User: What is the target, and where does the binder sit on it?

Advisor: It is a peptidase M15A C-terminal domain-containing protein, possibly just one domain of it. The binder, a nanobody, sits on neighboring loops bordered by helices and strands. All structures and binding changes here are computed, not measured.

User: These are the starting sequences, numbered sequentially rather than by an antibody scheme.

Target: MTQSQTALKNNIYNEPNAEQIENLRQLCQTILQPIREDFQLPIKITSGFRSPELCEILGSKSTSQHCANECAAADFEIPGVDNKKVFRHIIENLPFDQIILEYYDESDINSGWIHVSWSPNPREQALTKDKEGYKTW

Nanobody: QVQLQESGGGLVQPGGSLRLSCAASGFTFSTYNMRWYRQAPGEEREFVAFIFKNGGYTNYADSVKGRFTISRDNGKNTLYLQMNSLKPEDTAVYFCVAGRVNSPLSWGQGTQVTVSS

Modelled complex:
């Protein structure tokens, strides 16, 4: 419980408000920490919290899950582990809201990354995404 | 055939308590996430509570946090909702739901809860 949100530190410099912090804490505690414990390897967070201003600058909307207003999301990978294996593990074992395997190439197990979200009422939506867009898993 | 049957509703005074049950049959209960929803007359269905399939994770709508507790007994194929400190705004038909939000396996028939002085 008192474990720092180390998995999110690289992206929390955008000073979230108290509600956004709680949503990020729930994402970490419910989704990311169990992943770290199950795989026993570092998680590389490539995108986490973004302020509404930063979301607009990056072309993201302020309602983006990364803005942590009603849910929370992170993009991540586990270096050295097949992203598809991590993706399937989450689908089977954790109460995810949305999970997307992004730009994964079957010929390179380290390609792409995983987008995962937490929500109070999780949708359990699993997708893949590439240049052609989204597909249901 | 999949069935979900709610029970335990009724009339209660403000501040009172009720315990709802949802008996499940026709599917492997322990492999499905479960939810409670409620619907007041003229309103859309509203999320109340979520419980993960193994019971190890729960969450609630803000309006009921601290007052309601969702639980499940996978050995008895039964979902529960303990409702404490009831308020008139909790008056609704309560439904249990199995499966995913966008593609539910089944909804129950509902049980009426009325909180009135």

What touches what?

Advisor: The nanobody's CDR2 covers the target's Glu92 to Pro95, along with Thr30 and Trp118. The target loop from Pro120 to Glu124 meets all the CDRs, plus the binder's framework residues Tyr37 and Phe47.

User: Following Arg100→Thr + Val101→Arg + Leu105→Tyr in CDR3, how does the binder compare with the start?

Advisor: It is predicted to bind better and becomes the best design so far. The pose shifts. Val101 lay against the target's Arg123, whereas Arg101 reaches Ile91, Glu124 and Ala126 and hydrogen-bonds to the Trp137 backbone. Thr100 gives up Arg100's contact with Glu124, and Tyr105 grazes the target's Asn121, where leucine had no steady partner. The binder's Arg35 loses its salt bridge to Glu124. No single swap can take the credit.

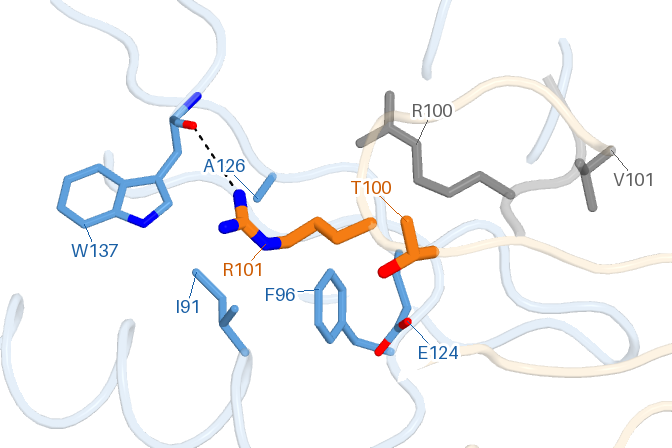
Val101→Arg and Arg100→Thr near Ile91, Glu124 and Trp137, with the old binder laid onto the new pose, old side chains gray, new ones orange and target residues blue. Here and below, any dashes link polar atoms that lie close in one sampled model; the text follows the consensus of the predictions, so the two can differ.

User: Is Arg35→Leu + Tyr57→Asn + Asn59→Asp predicted to strengthen or weaken binding?

Advisor: To weaken it greatly, with no reliable pose. In CDR1, Arg35 hydrogen-bonded to the target's Asn121 and Pro122 backbone, which leucine's side chain cannot do. In CDR2, Tyr57 touched the target's Thr30, Pro95 and Trp118, and Asn59 held Pro120. Any of these swaps could be responsible.

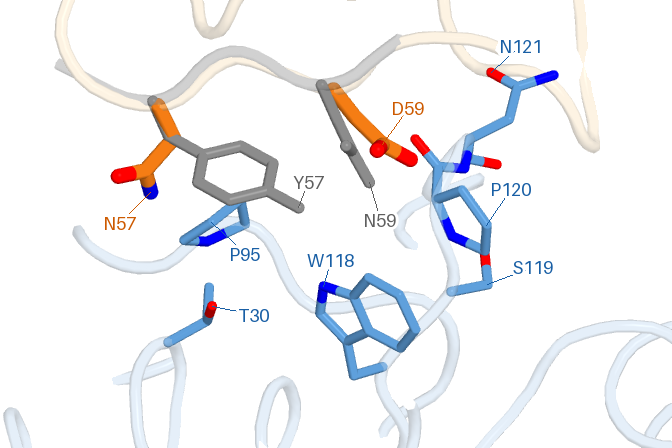
Tyr57→Asn and Asn59→Asp laid onto the earlier pose, near Pro95, Trp118 and Pro120.

User: Does Asn59→Ser make it bind better?

Advisor: Yes, predicted binding rises sharply, and the swap is kept. Like asparagine, serine rests on the target's Pro120 and hydrogen-bonds to its backbone. The contacts don't explain the gain, though a smaller donor may fit more easily.

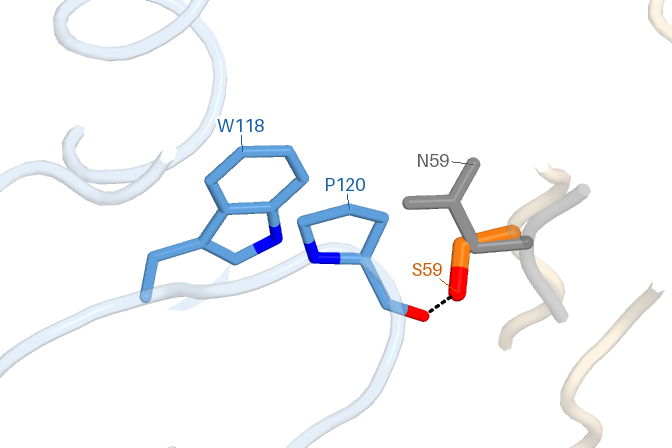
Asn59→Ser beside Trp118 and Pro120.

User: After Tyr57→Asn alone, how does it compare with the best design so far?

Advisor: It is predicted to bind far worse, and its placement becomes uncertain. Tyrosine lay against the target's Thr30 and Pro95 while hydrogen-bonding to Trp118. Asparagine is polar too, but probably too short to do both jobs.

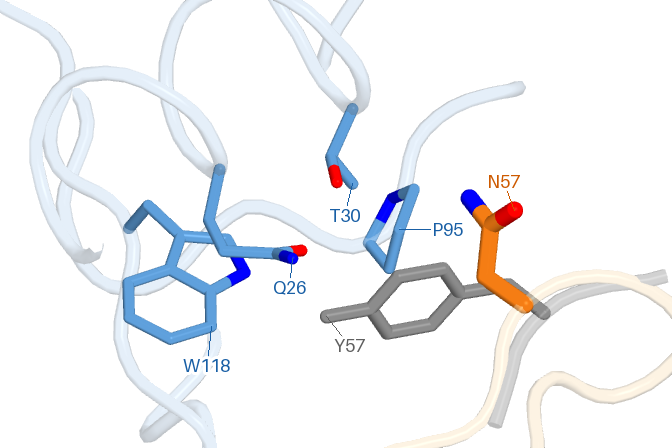
Tyr57→Asn laid onto the earlier pose, near Thr30, Pro95 and Trp118.

User: Should Arg35→Asn + Phe52→Leu + Ser59→Arg strengthen or weaken binding?

Advisor: Weaken it severely, in a prediction that yields no trustworthy complex. Asn35 lacks arginine's reach toward the target's Asn121 and Pro122. Leu52 replaces the CDR2 ring that covered the target's Asn93, Leu94 and Pro95, and Arg59 adds bulk beside Pro120. This step cannot separate their effects.

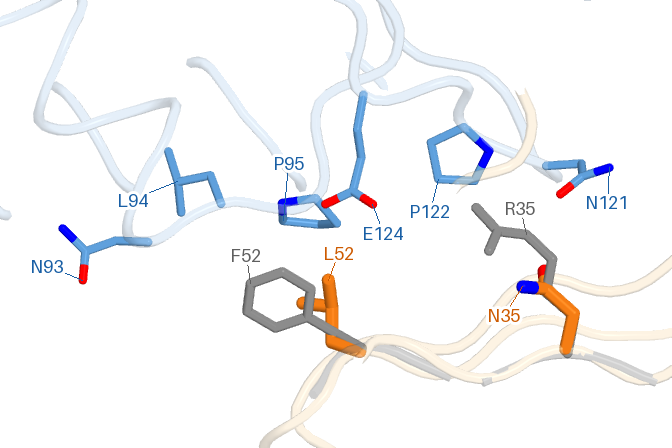
Phe52→Leu and Arg35→Asn laid onto the earlier pose, near Leu94, Pro95, Asn121 and Pro122.

User: Does Phe50→Trp improve binding?

Advisor: No, computed binding is far worse. Phe50, in CDR2, lay against the target's Pro95 and Pro122. In a shifted pose, tryptophan touches Thr30, Leu94 and Pro95 and hydrogen-bonds to the Asn93 backbone. Meanwhile the binder's Arg35 loses its bond to Asn121, Tyr57 its bond to Trp118, and Arg101 its contact with Ile91. The larger ring seems to gain local contacts by displacing the rest.

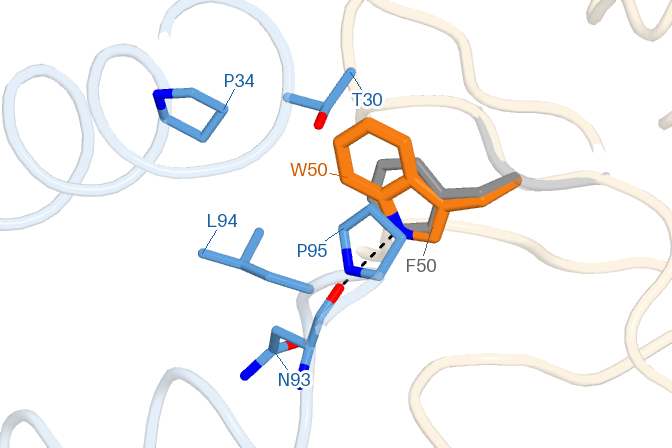
Phe50→Trp near Thr30, Asn93, Leu94 and Pro95, with the old binder laid onto the new pose.

User: How does the binder fare with Ser59→Arg alone?

Advisor: Far worse in the prediction, with no clear way to dock. Serine sat against the target's Pro120 and bonded to its backbone. Arginine can donate hydrogen bonds too, so its length or charge is the likelier problem.

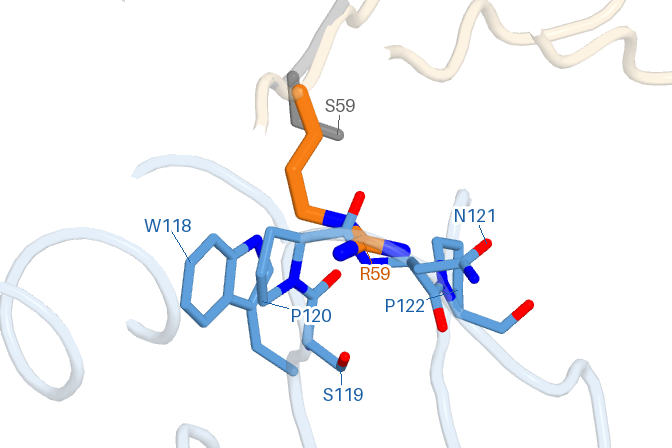
Ser59→Arg laid onto the earlier pose, near Trp118, Pro120 and Asn121.

User: Is Asn33→Phe + Phe52→Lys + Tyr57→Leu expected to strengthen or weaken binding?

Advisor: To weaken it greatly, leaving the pose unresolved. Phenylalanine cannot replace the hydrogen bond from CDR1's Asn33 to the target's Glu124. The other swaps remove the rings around the target's Pro95, and with them the bond to Trp118. Each is a plausible cause.

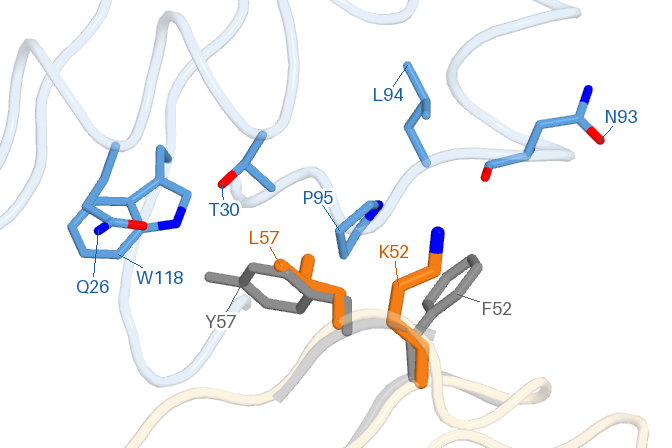
Phe52→Lys and Tyr57→Leu laid onto the earlier pose, near Leu94, Pro95 and Trp118.

User: Does Phe52→Glu help?

Advisor: No, predicted binding falls steeply and no convincing pose emerges. Phenylalanine covered the target's Asn93, Leu94 and Pro95. Glutamate puts a charge against that largely nonpolar patch, where shedding its water is probably costly.

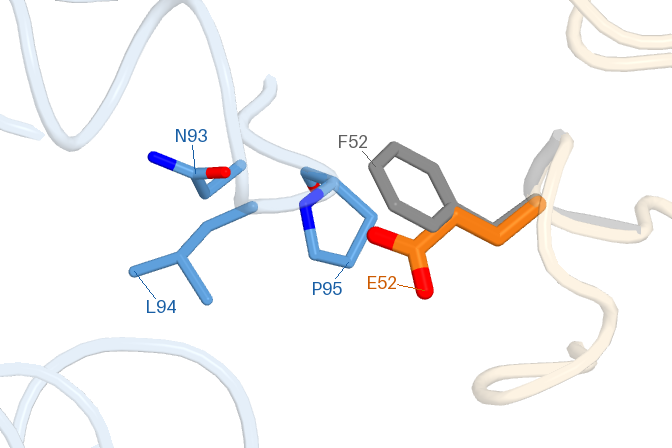
Phe52→Glu laid onto the earlier pose, near Asn93, Leu94 and Pro95.

User: Following Ser59→Arg + Thr100→Arg + Tyr105→Ala, how does it compare?

Advisor: It is modelled as binding far worse, with no dependable placement. Thr100 had no steady contact, and Tyr105 only brushed the target's Asn121 and Pro122. Replacing serine with arginine beside the target's Pro120 was damaging alone, so we learn little about the CDR3 swaps.

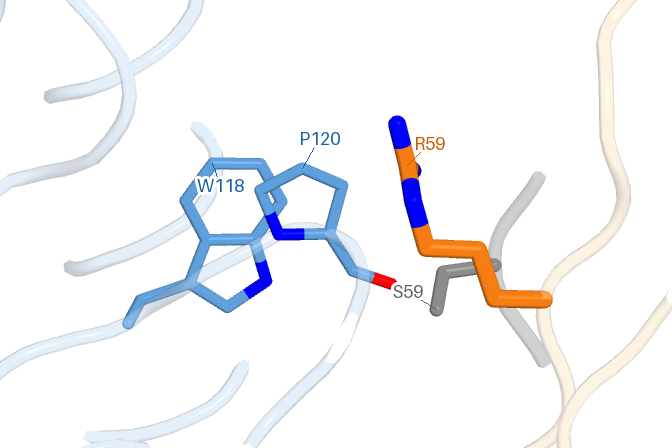
Ser59→Arg beside Trp118 and Pro120.

User: Is Arg35→Phe predicted to strengthen or weaken binding?

Advisor: To weaken it markedly, and the binder's position is uncertain. Phenylalanine is large but cannot donate arginine's hydrogen bonds to the target's Asn121 and Pro122 backbone. Bulk alone appears insufficient.

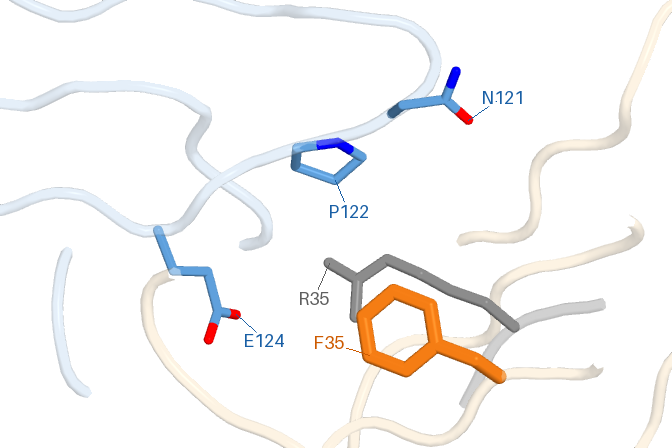
Arg35→Phe near Asn121, Pro122 and Glu124.

User: Does Arg35→Met make it bind better?

Advisor: No, predicted binding is far worse, again without a credible pose. Methionine is long and flexible but lacks arginine's charged, hydrogen-bonding tip. Together with the leucine, asparagine and phenylalanine variants, this suggests the target's Asn121 and Pro122 call for both reach and hydrogen-bond donors.

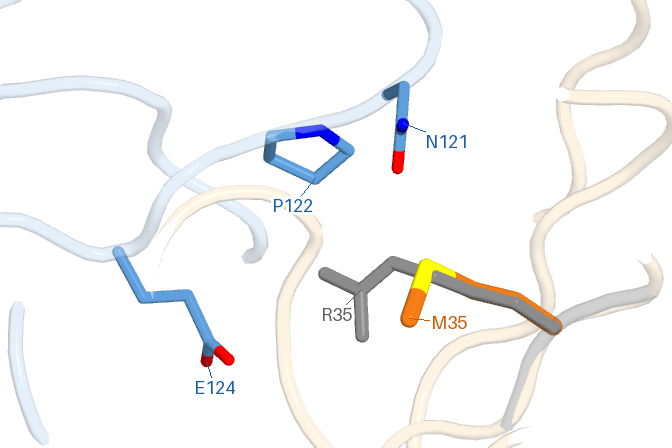
Arg35→Met laid onto the earlier pose, near Asn121, Pro122 and Glu124.

User: After Arg101→Ile, how does it compare with the best design so far?

Advisor: It is predicted to bind better, and the swap is carried forward. Arginine lay against the target's Ile91 and Glu124, while isoleucine nestles among Ile91, Phe96 and Ala126, a nonpolar patch that suits it. The target's Glu124 also regains its salt bridge with Arg35, packs against Asn33 and hydrogen-bonds to the Thr100 backbone. Removing Arg101 may free it for those partners.

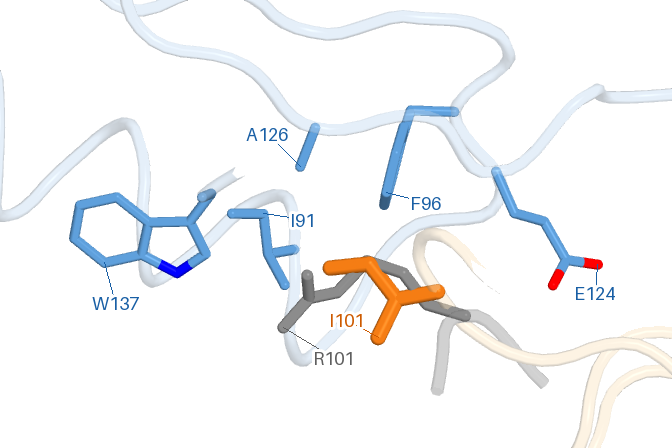
Arg101→Ile near Ile91, Phe96, Glu124 and Ala126.

User: Should Phe50→Ala strengthen or weaken binding?

Advisor: It is predicted to weaken it drastically, with no well-defined complex. Alanine's methyl probably leaves a gap where the ring met the target's Pro95 and Pro122. Since tryptophan also fared badly, size seems to matter in both directions.

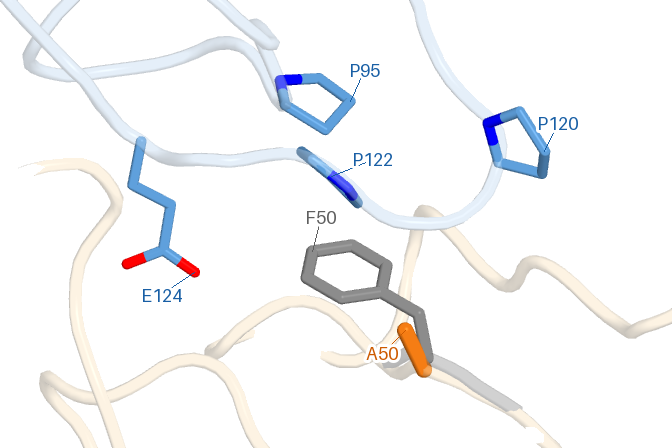
Phe50→Ala laid onto the earlier pose, near Pro95 and Pro122.

User: Does Tyr105→Leu improve binding?

Advisor: No, computed binding is worse. Tyrosine skimmed the target's Asn121 and Pro122, and the original leucine makes no lasting contact. The binder's Ile101 trades the target's Ile91 and Phe96 for Asn121 and Arg123, and Thr100 touches Glu124 but loses its backbone bond to it. The cost may come indirectly, through how CDR3 sits.

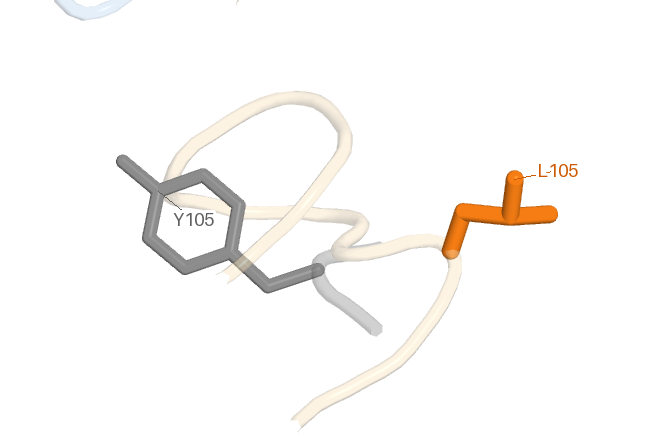
Tyr105→Leu, with the old binder laid onto the new pose and no target residue close enough to draw.

User: With Tyr105→Ser, how does the binder compare?

Advisor: It is predicted to bind comparably, so Tyr105 stays. Serine also loses the light touch on the target's Asn121 and Pro122, and the Thr100 backbone bond to Glu124 goes too. Neither looks essential, then. Leucine's penalty more likely reflects the displacement of Ile101, which keeps its contacts here.

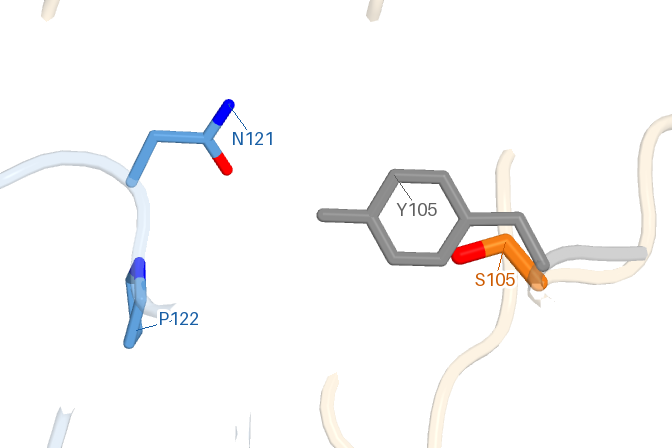
Tyr105→Ser near Asn121 and Pro122.

User: Is Phe50→Tyr predicted to strengthen or weaken binding?

Advisor: Neither; predicted binding stays about the same, and Phe50 is retained. Tyrosine rests on the target's Pro95 and Pro122 just as phenylalanine does. Its hydroxyl seems tolerated but finds no new partner.

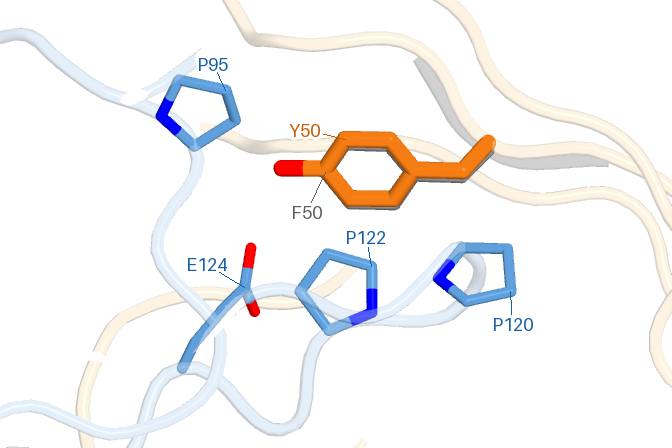
Phe50→Tyr near Pro95 and Pro122.

User: Which design is best overall?

Advisor: The one carrying Asn59→Ser + Arg100→Thr + Val101→Ile + Leu105→Tyr. It is predicted to bind far better than the start, with a confidently modelled interface.

Final nanobody: QVQLQESGGGLVQPGGSLRLSCAASGFTFSTYNMRWYRQAPGEEREFVAFIFKNGGYTSYADSVKGRFTISRDNGKNTLYLQMNSLKPEDTAVYFCVAGTINSPYSWGQGTQVTVSS

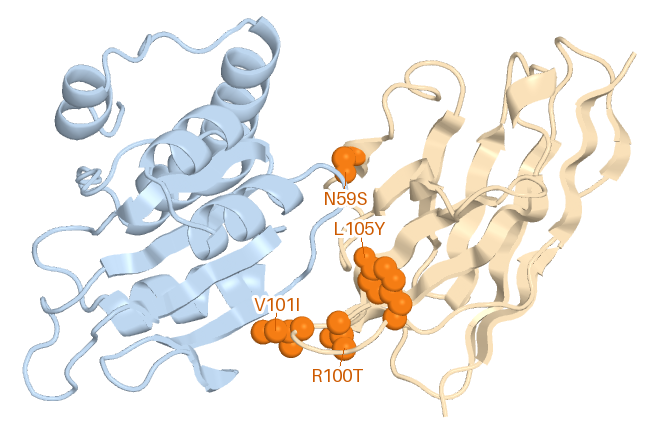
The whole final complex, with the target pale blue, the binder pale orange and side chains that differ from the start as orange spheres.

User: So what does this target want from a binder?

Advisor: The predictions favor aromatic rings around the target's Pro95: phenylalanine or tyrosine at binder position 50, Phe52, and Tyr57, which also bonds to Trp118. The target's Pro120 to Glu124 loop favors precise polar partners, notably Arg35 for Asn121, Pro122 and Glu124, and a small serine at 59 for the Pro120 backbone. Nonpolar isoleucine at 101 suits the target's Ile91, Phe96 and Ala126.

The binder's Asn33, Tyr37, Phe47 and Lys53 add contacts, as does Asn102 with the target's Glu124, Ala126, Thr136 and Trp137, but none is tested alone.

The predictions argue against replacing Arg35, and against alanine or tryptophan at 50, glutamate at 52, asparagine at 57 and arginine at 59. At 105, they favor tyrosine or serine over leucine.